# Design review: a minibinder against a Paenibacillus HAD superfamily hydrolase

Target, the hydrolase (possibly a single domain of it): MKGRPQIVLDIAGVLLSNMSLTCWKDISQETNLSAESLRVHFAGIKRKLWTGMMREEEFWQSLKEMYPELSISRAKDILYNSIVPLPAAKYLERWSGSADIHLLSNHCKEWIEPKLSHLSSFTKSITISNQV

Starting binder, 93 residues: MTLDELLRRQLRQMLEVDERADAGLDPEPVLPEPLPGTRPESPDDPGVGVFLILIDEDGRRQVLYRIPAALSAEGRARAIDAAIEAFLRRVRR

Folding the sequences together gives this model.
């Protein structure tokens, strides 16, 4: 140990909002697809995506193949914009003054890493499940 | 246990909690109307809560806190801040 306290902190639901049913509802409204159908499809592949067994590109390809009418670029925008900072993010700089901070998430790196760039300078490590 | 081993173990545990929520094994509580400037609790956020792990400067004490999922996003932030402040006070004794 380097002689500083260590903090291991969850990302989803703490620093960034969870993906919500609103995301799938918003995507479905763009395409006349069922929000339930989209949610069920995602739920069926989520473990593969979170563990890196499926790449992000493969996820979008599978969605396009199942739903040819879906605009992938629009769906990406809606999904990326649905992930927003939460109140705890404002504390991170203060906590980093007293401890080494390690962030942890089961997620897809491509979806959350761009949202974390301004926080990374306050952290010692960021561990996202699809990169382990 | 090394820090790397702890992180990997924690990721696996969090995935299991998430999978139970997806299967409907832990029913989601009824959420109140959100306050202005806050985000409502996610239906995918299980009742187990959010994990916070605090480790003292020589690694001899490790404390796991579970932050209830029923708290608002602001409530979770305050709970985490309070837990960290209390832990750091003990370390600096």
């Amino acid at each position: 140990m380097k002689g500083r306290p260590q903090i291991v902190l969850d990302i989803a639901g703490v620093l960034l909002s969870n993906m919500s049913l609103t995301c799938w509802k918003d995507i479905s409204q763009e395409t006349n697809l069922s929000a339930e159908s989209l949610r069920v499809h995602f739920a069926g592949i989520k473990r593969k995506l979170w563990t890196g067994m499926m790449r992000e590109e493969e996820f979008w390809q599978s969605l396009k193949e199942m739903y040819p009418e879906l605009s992938i670029s629009r769906a990406k925008d809606i999904l990326y914009n649905s992930i927003v900072p939460l109140p705890a993010a404002k504390y991170l700089e203060r906590w980093s003054g007293s401890a080494d901070i390690h962030l942890l998430s089961n997620h897809c790196k491509e979806w959350i890493e761009p949202k974390l760039s301004h926080l990374s300078s306050f952290t010692k490590s960021i561990t996202i499940s699809n990169q382990v | 246990m090394t820090l790397d081993e702890l992180l990997r173990r924690q990721l696996r545990q969090m995935l299991e909690v998430d999978e139970r929520a997806d299967a409907g094994l832990d029913p989601e509580p009824v959420l109140p109307e959100p306050l202005p400037g806050t985000r409502p609790e996610s239906p995918d956020d299980p009742g187990v809560g959010v994990f916070l792990i605090l480790i003292d400067e020589d690694g001899r004490r490790q404390v796991l806190y579970r932050i209830p999922a029923a708290l608002s996003a602001e409530g979770r932030a305050r709970a985490i801040d309070a837990a960290i402040e209390a832990f750091l006070r003990r370390v600096r004794r």

The site centers on a target strand running from Gln6 to Asp10. The binder's first strand pairs with it, with backbone hydrogen bonds from binder Ile53 and Ile55 to target Val8 and Gln6. On one side, the binder's first helix covers target His102, Leu104 and Asn106 and forms salt bridges with Lys46 and Arg47. On the other, its second helix lies against target Pro87, Tyr91, Arg94 and Trp95.

All structures and binding outcomes here are computed, not measured. Each round is compared with the baseline, the best design up to that point, and every substitution is in the binder.

## Round 1: Glu28→Ser

With Glu28→Ser, the binder is predicted to bind the target more avidly. Position 28 lies in a loop, and neither side chain makes steady contact with the target. The substitution removes a negative charge, but the contacts do not explain the gain. Ser28 enters the baseline.

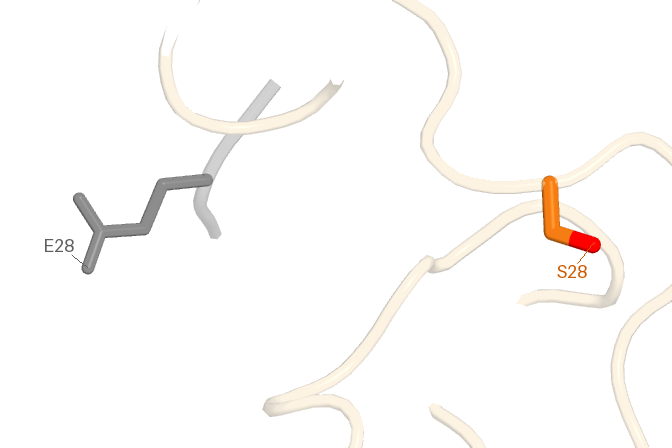
Glu28→Ser, with the old binder laid onto the new pose and no target residue near enough to draw; close-ups show old side chains in gray, new ones in orange and target residues in blue. In every panel, a dashed line is a polar contact in that particular model; the text follows the consensus of the predictions, so the two can differ.

## Round 2: Gly49→Pro + Glu57→Pro + Ile80→Phe

Here Gly49→Pro + Glu57→Pro + Ile80→Phe keeps predicted binding steady. Loop position 49 only grazes target Asp10 in either form. In another loop, Glu57 had a salt bridge to target Lys2 and lay against Gly3 and Arg4, whereas proline rests on Gly3 and Pro5. In the second helix, Phe80 keeps the isoleucine's contacts with target Leu9 and Val14 but loses Trp95.

Elsewhere, binder Phe51 settles against target Val8 and Leu9, and binder Arg76 loses its hydrogen bond to target Gly13. Gains and losses may cancel, and the baseline is unchanged.

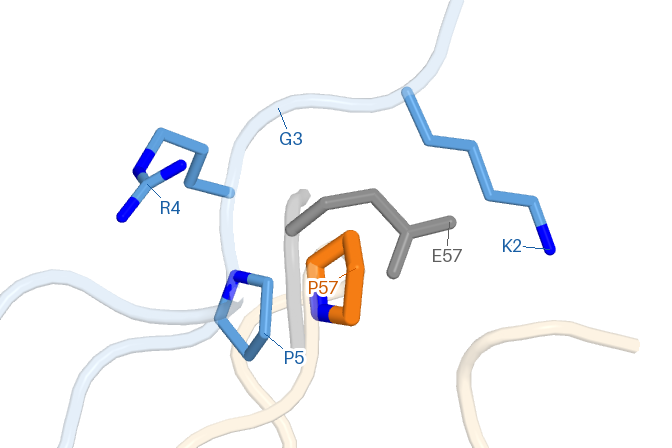
Glu57→Pro beside target Lys2, Gly3, Arg4 and Pro5.

## Round 3: Leu7→Lys

Leu7→Lys makes the binder no different in predicted binding. In the first helix, Leu7 sits on target Val8 and Leu104. Lysine keeps Leu104, trades Val8 for His102 and hydrogen-bonds to target Ser125. Its long hydrocarbon stem probably stands in for leucine while its amine reaches a polar partner. The baseline keeps Leu7.

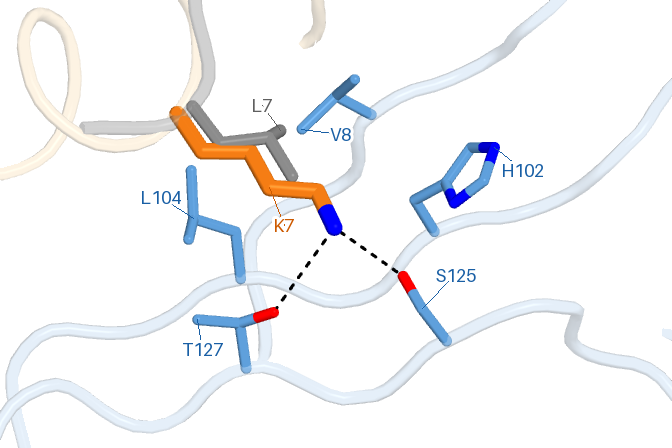
Leu7→Lys among target Val8, His102, Leu104, Ser125 and Thr127.

## Round 4: Arg78→Tyr

With Arg78→Tyr, the binder is expected to bind just as before. Arg78, in the second helix, only brushes target Tyr91, and the new tyrosine finds no lasting partner. The position appears too peripheral for an aromatic ring to add useful packing, and Arg78 stays.

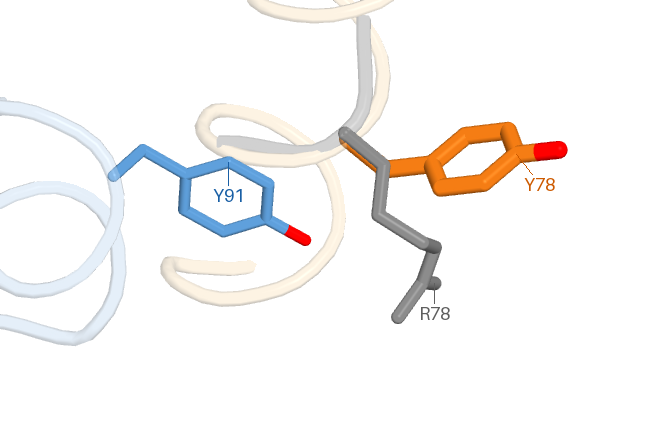
Arg78→Tyr with target Tyr91.

## Round 5: Leu15→Tyr + Phe51→Gln + Leu88→Ala

Here Leu15→Tyr + Phe51→Gln + Leu88→Ala lowers predicted binding. In the first helix, Leu15 lay against target Arg47, while tyrosine contacts Asn106 instead. On the pairing strand, Phe51 only lightly touched target Val8, Leu9 and Asp10, and Gln51 makes a backbone hydrogen bond with Asp10. In the second helix, shortening Leu88 to alanine removes its contact with target Pro5.

Binder Ile80 also comes away from target Leu9 and Val14. Reduced nonpolar packing is a plausible cause of the decline, though no single substitution can be blamed. None is kept.

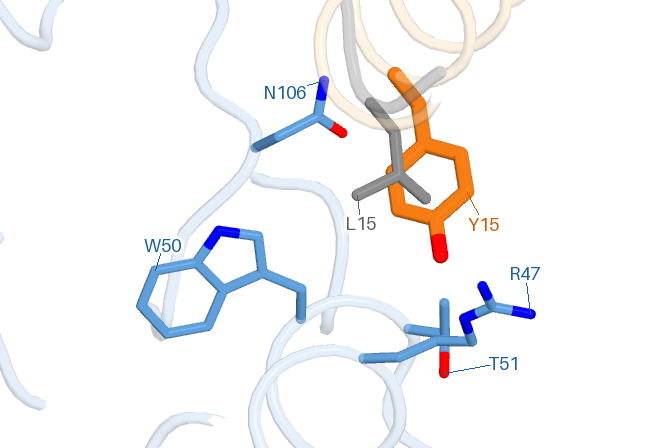
Leu15→Tyr with target Arg47, Trp50, Thr51 and Asn106.

## Round 6: Val91→Ile

Val91→Ile leaves the binder's computed affinity about where it was. Near the end of the second helix, valine just reaches target Pro5, and the larger isoleucine packs against it. This extra contact at the rim seems too small to matter, so Val91 remains.

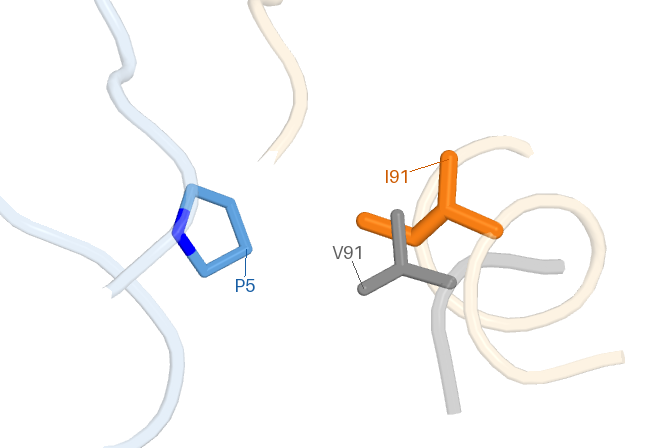
Val91→Ile next to target Pro5.

## Round 7: Leu7→Phe + Arg8→Tyr + Ala77→Gly

With Leu7→Phe + Arg8→Tyr + Ala77→Gly, the binder is predicted to bind much as it did. Phe7 retains the leucine's contacts with target Val8 and Leu104 and adds His102. Its neighbor Tyr8 gives up the arginine's contact with target Val132. In the second helix, Ala77 fitted against target Pro87, Ala88 and Tyr91, whereas glycine only skims Ala88, Tyr91 and Trp95.

Broader coverage by the phenyl ring may offset these losses, or each change may simply be minor. The baseline stands.

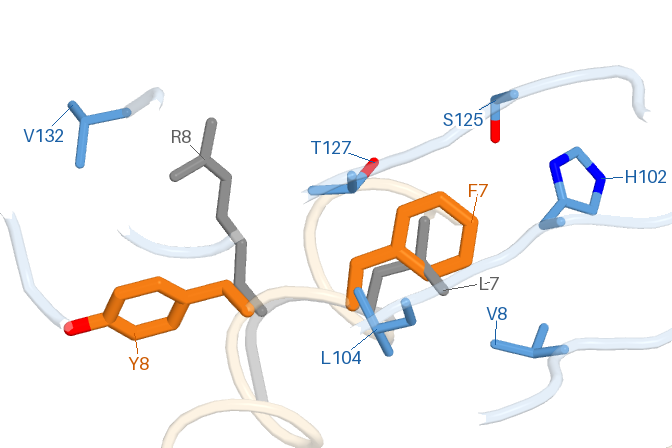
Leu7→Phe and Arg8→Tyr with target Val8, His102, Leu104 and Val132.

## Round 8: Ala77→Asp

Here Ala77→Asp holds modelled binding level. Aspartate stays against target Ala88 and Tyr91, loses Pro87 and hydrogen-bonds to the Ala88 backbone. That bond may offset the cost of placing a charge in the interface.

Binder Ile80 loses target Leu9 and Val14, as in round 5, while binder Phe51 gains target Asp10 and Leu104. The Ile80 loss therefore does not always bring a predicted decline. Ala77 is retained.

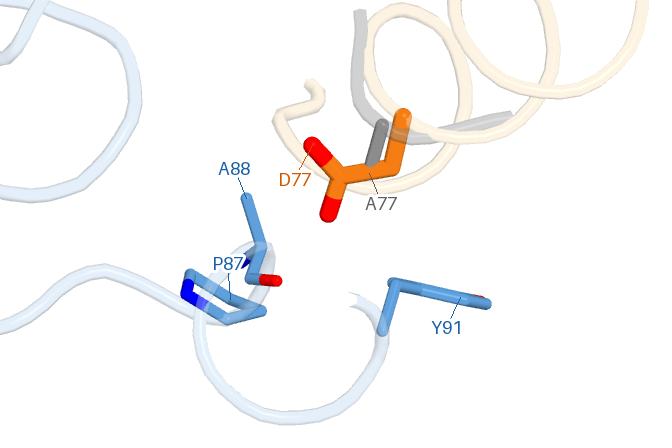
Ala77→Asp against target Pro87, Ala88 and Tyr91.

## Round 9: Met14→Gln + Glu57→Pro + Ala69→Gly

Met14→Gln + Glu57→Pro + Ala69→Gly makes the binder a better one in the prediction. In the first helix, Met14 rested on target Asp10, while glutamine only grazes Asn106. Pro57 exchanges the salt bridge to target Lys2 for a seat on Arg4 and Pro5. Loop position 69 has no steady target contact before or after. Elsewhere, binder Phe51 now lies on target Asp10 and Leu104, and binder Phe87 on target Pro5.

Proline may stiffen the loop just beyond the pairing strand and help gather nonpolar groups around target Pro5. However, it was also part of the neutral set in round 2, and the same Phe51 contacts appeared without benefit in rounds 3 and 8. The credit belongs to the combination, and all three substitutions join the baseline.

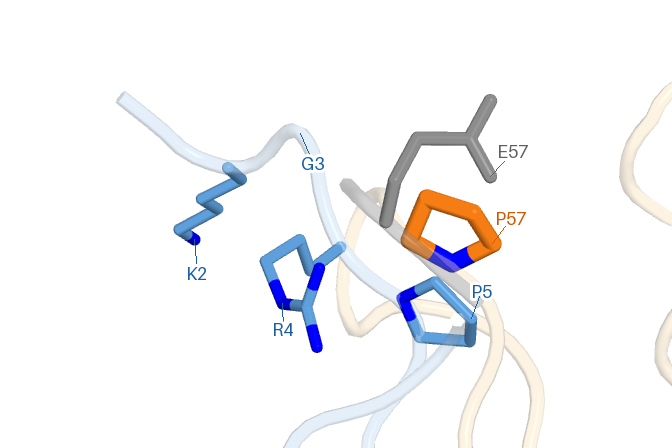
Glu57→Pro with target Lys2, Gly3, Arg4 and Pro5.

## Round 10: Pro27→Thr

With Pro27→Thr, the binder is expected to bind as the baseline does. Neither residue at this loop position engages the target. An additional backbone hydrogen bond appears between binder Phe51 and target Asp10, with no evident benefit. Pro27 stays.

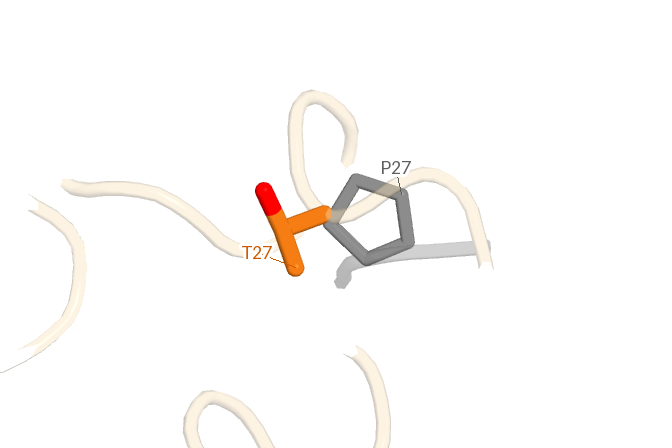
Pro27→Thr, with no target residue close enough to show.

## Round 11: Gly49→Pro

Here Gly49→Pro, now on its own, keeps predicted binding steady. Proline loses the glycine's faint contact with target Asp10, and the surrounding contacts rearrange. Binder Gln14 and Phe51 gain hydrogen bonds to Asp10 and binder Val50 moves against it, while Phe51 stops packing on target Asp10 and Leu104. This area seems to allow several comparable arrangements. The baseline keeps Gly49.

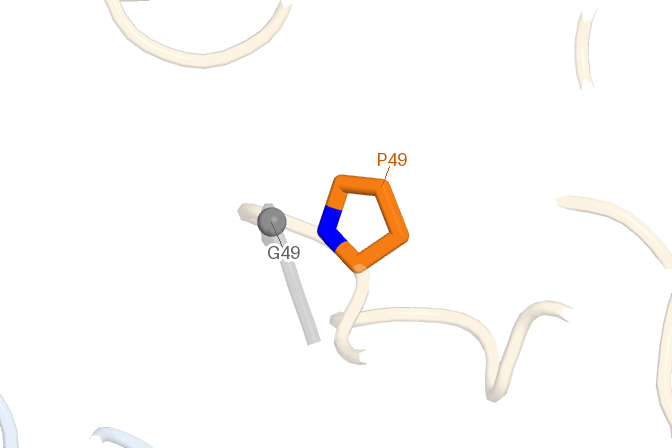
Gly49→Pro, with no target residue within drawing range.

## Round 12: Val30→Leu

Val30→Leu makes no difference to the binder's predicted affinity. Both side chains sit in a loop without steady target contact, so the added bulk presumably has no target surface to cover. It is not adopted.

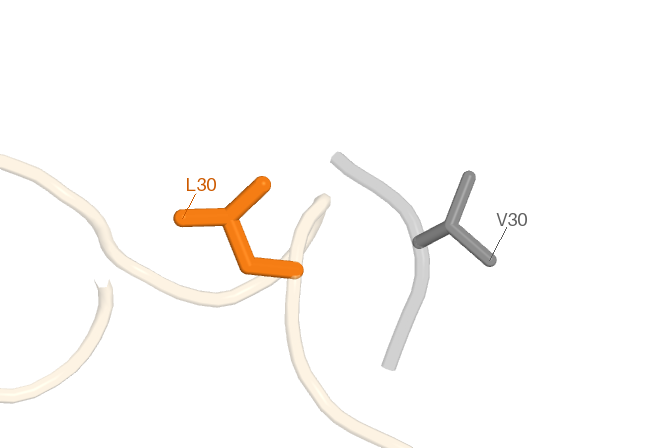
Val30→Leu, with the old binder laid onto the new pose and no target residue near enough to draw.

## Round 13: Phe51→Asp

With Phe51→Asp, the binder is predicted to bind about as well as before. The ring's packing on target Asp10 and Leu104 disappears, and the new carboxylate sits near the like charge of Asp10. A backbone hydrogen bond to Asp10 is still present, and binder Gln14 adds a hydrogen bond to the same residue. These may compensate, or the ring may contribute little. Phe51 remains.

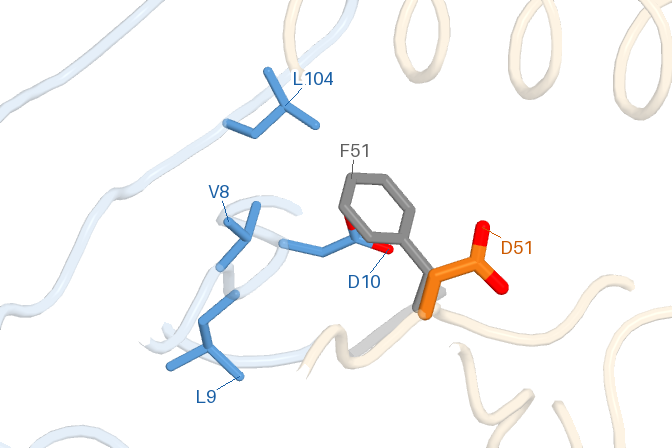
Phe51→Asp beside target Val8, Leu9, Asp10 and Leu104.

## Round 14: Pro27→Thr + Ile67→Val + Ala82→Glu

Here Pro27→Thr + Ile67→Val + Ala82→Glu leaves computed binding unchanged. On the second strand, valine loses the isoleucine's glancing contact with target Val14. Positions 27 and 82, in a loop and the second helix, have no steady target contact in either form. Little changes at the interface, which fits the outcome, and the set is dropped.

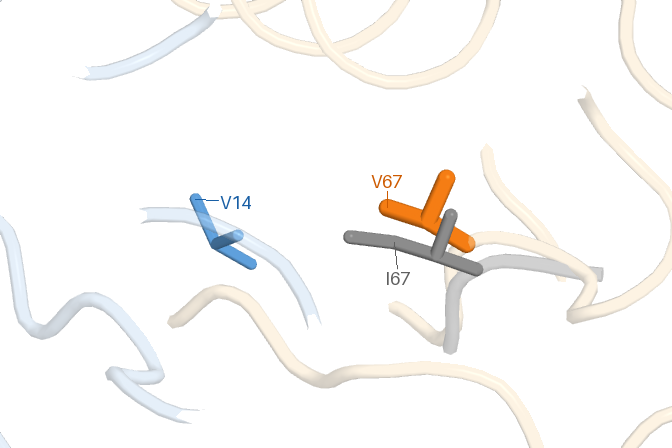
Ile67→Val with target Val14.

## Round 15: Leu6→Ile + Pro27→Thr + Pro46→Arg

Leu6→Ile + Pro27→Thr + Pro46→Arg makes the binder neither stronger nor weaker in the prediction. Position 6 is in the first helix and the other two are in loops. None holds a contact with the target before or after, so even the new arginine finds no partner there. The baseline stands.

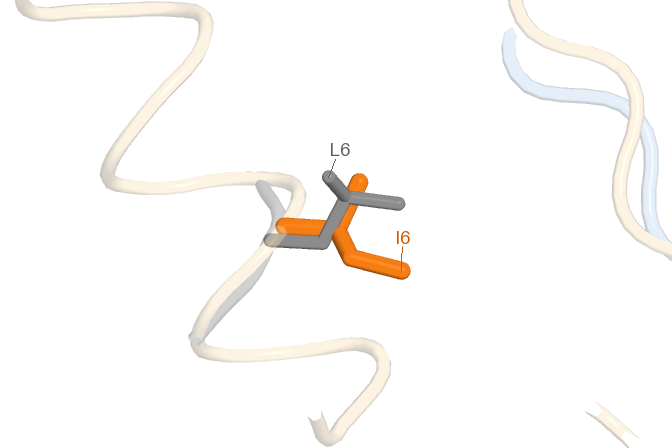
Leu6→Ile, with no target residue close enough to show.

## Round 16: Asp4→Ala + Gln14→Met + Gly49→Pro

With Asp4→Ala + Gln14→Met + Gly49→Pro, the binder is expected to bind just as before. Position 4, in the first helix, stays clear of the target, and Pro49 again loses the light touch on target Asp10. Where Gln14 grazed target Asn106, the restored methionine lies on Asp10 and Leu104, the two residues that binder Phe51 now leaves. Binder Asp18 also gains a salt bridge with target Lys46.

Met14 and Phe51 may be alternative ways to cover one patch. The result also suggests that Gln14 is not essential to the gain in round 9, though the accompanying substitutions prevent a clean test. Nothing is carried forward.

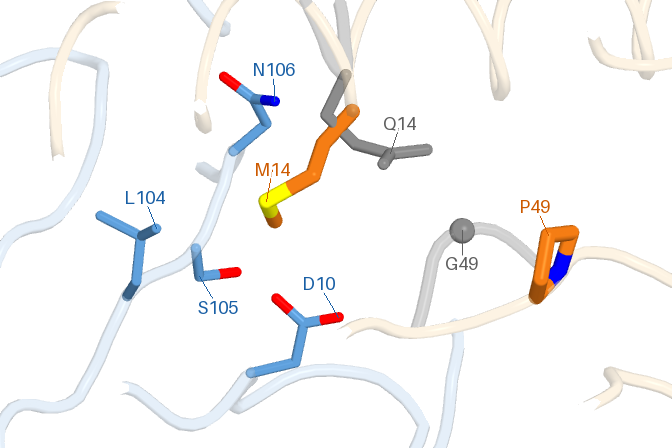
Gln14→Met and Gly49→Pro with target Asp10, Leu104, Ser105 and Asn106.

## Round 17: Phe51→Asn

Here Phe51→Asn keeps modelled binding steady. Asparagine only brushes target Val8, giving up both the packing on Asp10 and Leu104 and the backbone hydrogen bond to Asp10. Binder Val50 moves against Asp10. Together with round 13, this suggests that neither the ring nor that bond is indispensable in this baseline, which keeps Phe51.

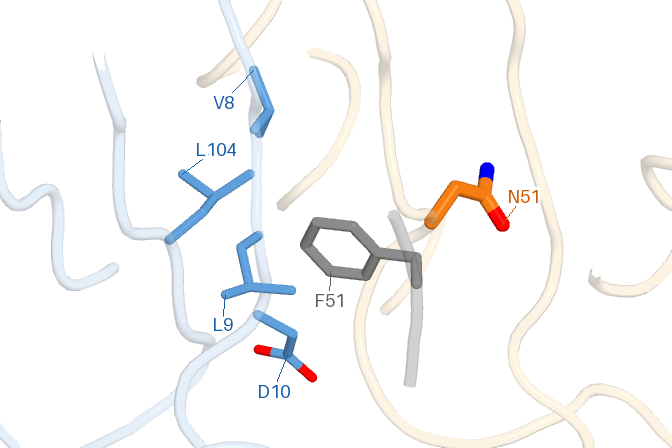
Phe51→Asn beside target Val8, Leu9, Asp10 and Leu104.

## The resulting design

The best design is the baseline set in round 9, carrying Met14→Gln + Glu28→Ser + Glu57→Pro + Ala69→Gly. It is predicted to bind far better than the starting binder, and its interface is modelled with confidence.

Final binder: MTLDELLRRQLRQQLEVDERADAGLDPSPVLPEPLPGTRPESPDDPGVGVFLILIDPDGRRQVLYRIPGALSAEGRARAIDAAIEAFLRRVRR

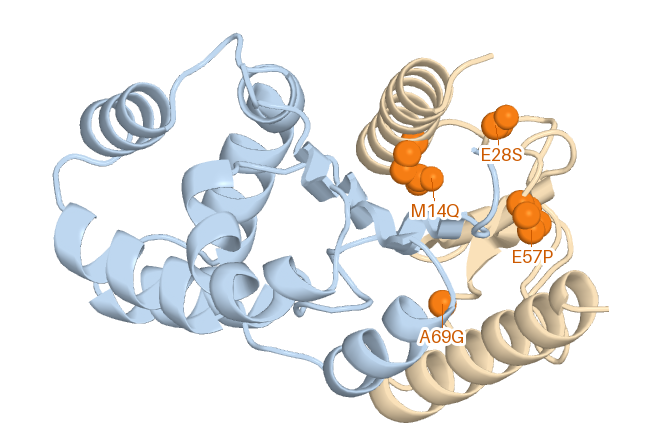
The whole final complex, with the target in pale blue, the binder in pale orange and the side chains that differ from the start as orange spheres.

## What this target wants from a binder

The predictions favor a paired strand flanked by two helices. Binder Ile53 and Ile55 supply backbone bonds to target Val8 and Gln6, while the nonpolar Val50 and Leu54 cover target Val14 and Ile7. In the first helix, Leu3, Leu7 and Leu11 cover the surface around target His102 and Leu104. Leu15 rests on target Arg47, and the acidic Glu19 and Asp22 pair with target Arg47 and Lys46.

In the second helix, the hydrophobic Ile80 and Ile84 meet target Trp95, the acidic Asp81 and Glu85 pair with target Arg94, and Arg76 bonds to the backbone of target Gly13. Binder Pro57, Phe87, Leu88 and Val91 form a nonpolar cluster around target Pro5. Many of these positions are never varied, so their importance is inferred from the models.

The predictions allow polar or charged side chains at binder positions 7, 51 and 77, and do not require a salt bridge to target Lys2. They favor Ser28, for reasons the contacts leave open, and Pro57 in combination with Gln14 and Gly69. Added bulk at the rim brings no predicted gain. The change to avoid is Leu15→Tyr + Phe51→Gln + Leu88→Ala. Since position 51 tolerates other polar residues in the later baseline, the cautious choice is to preserve both leucines, against target Arg47 and Pro5.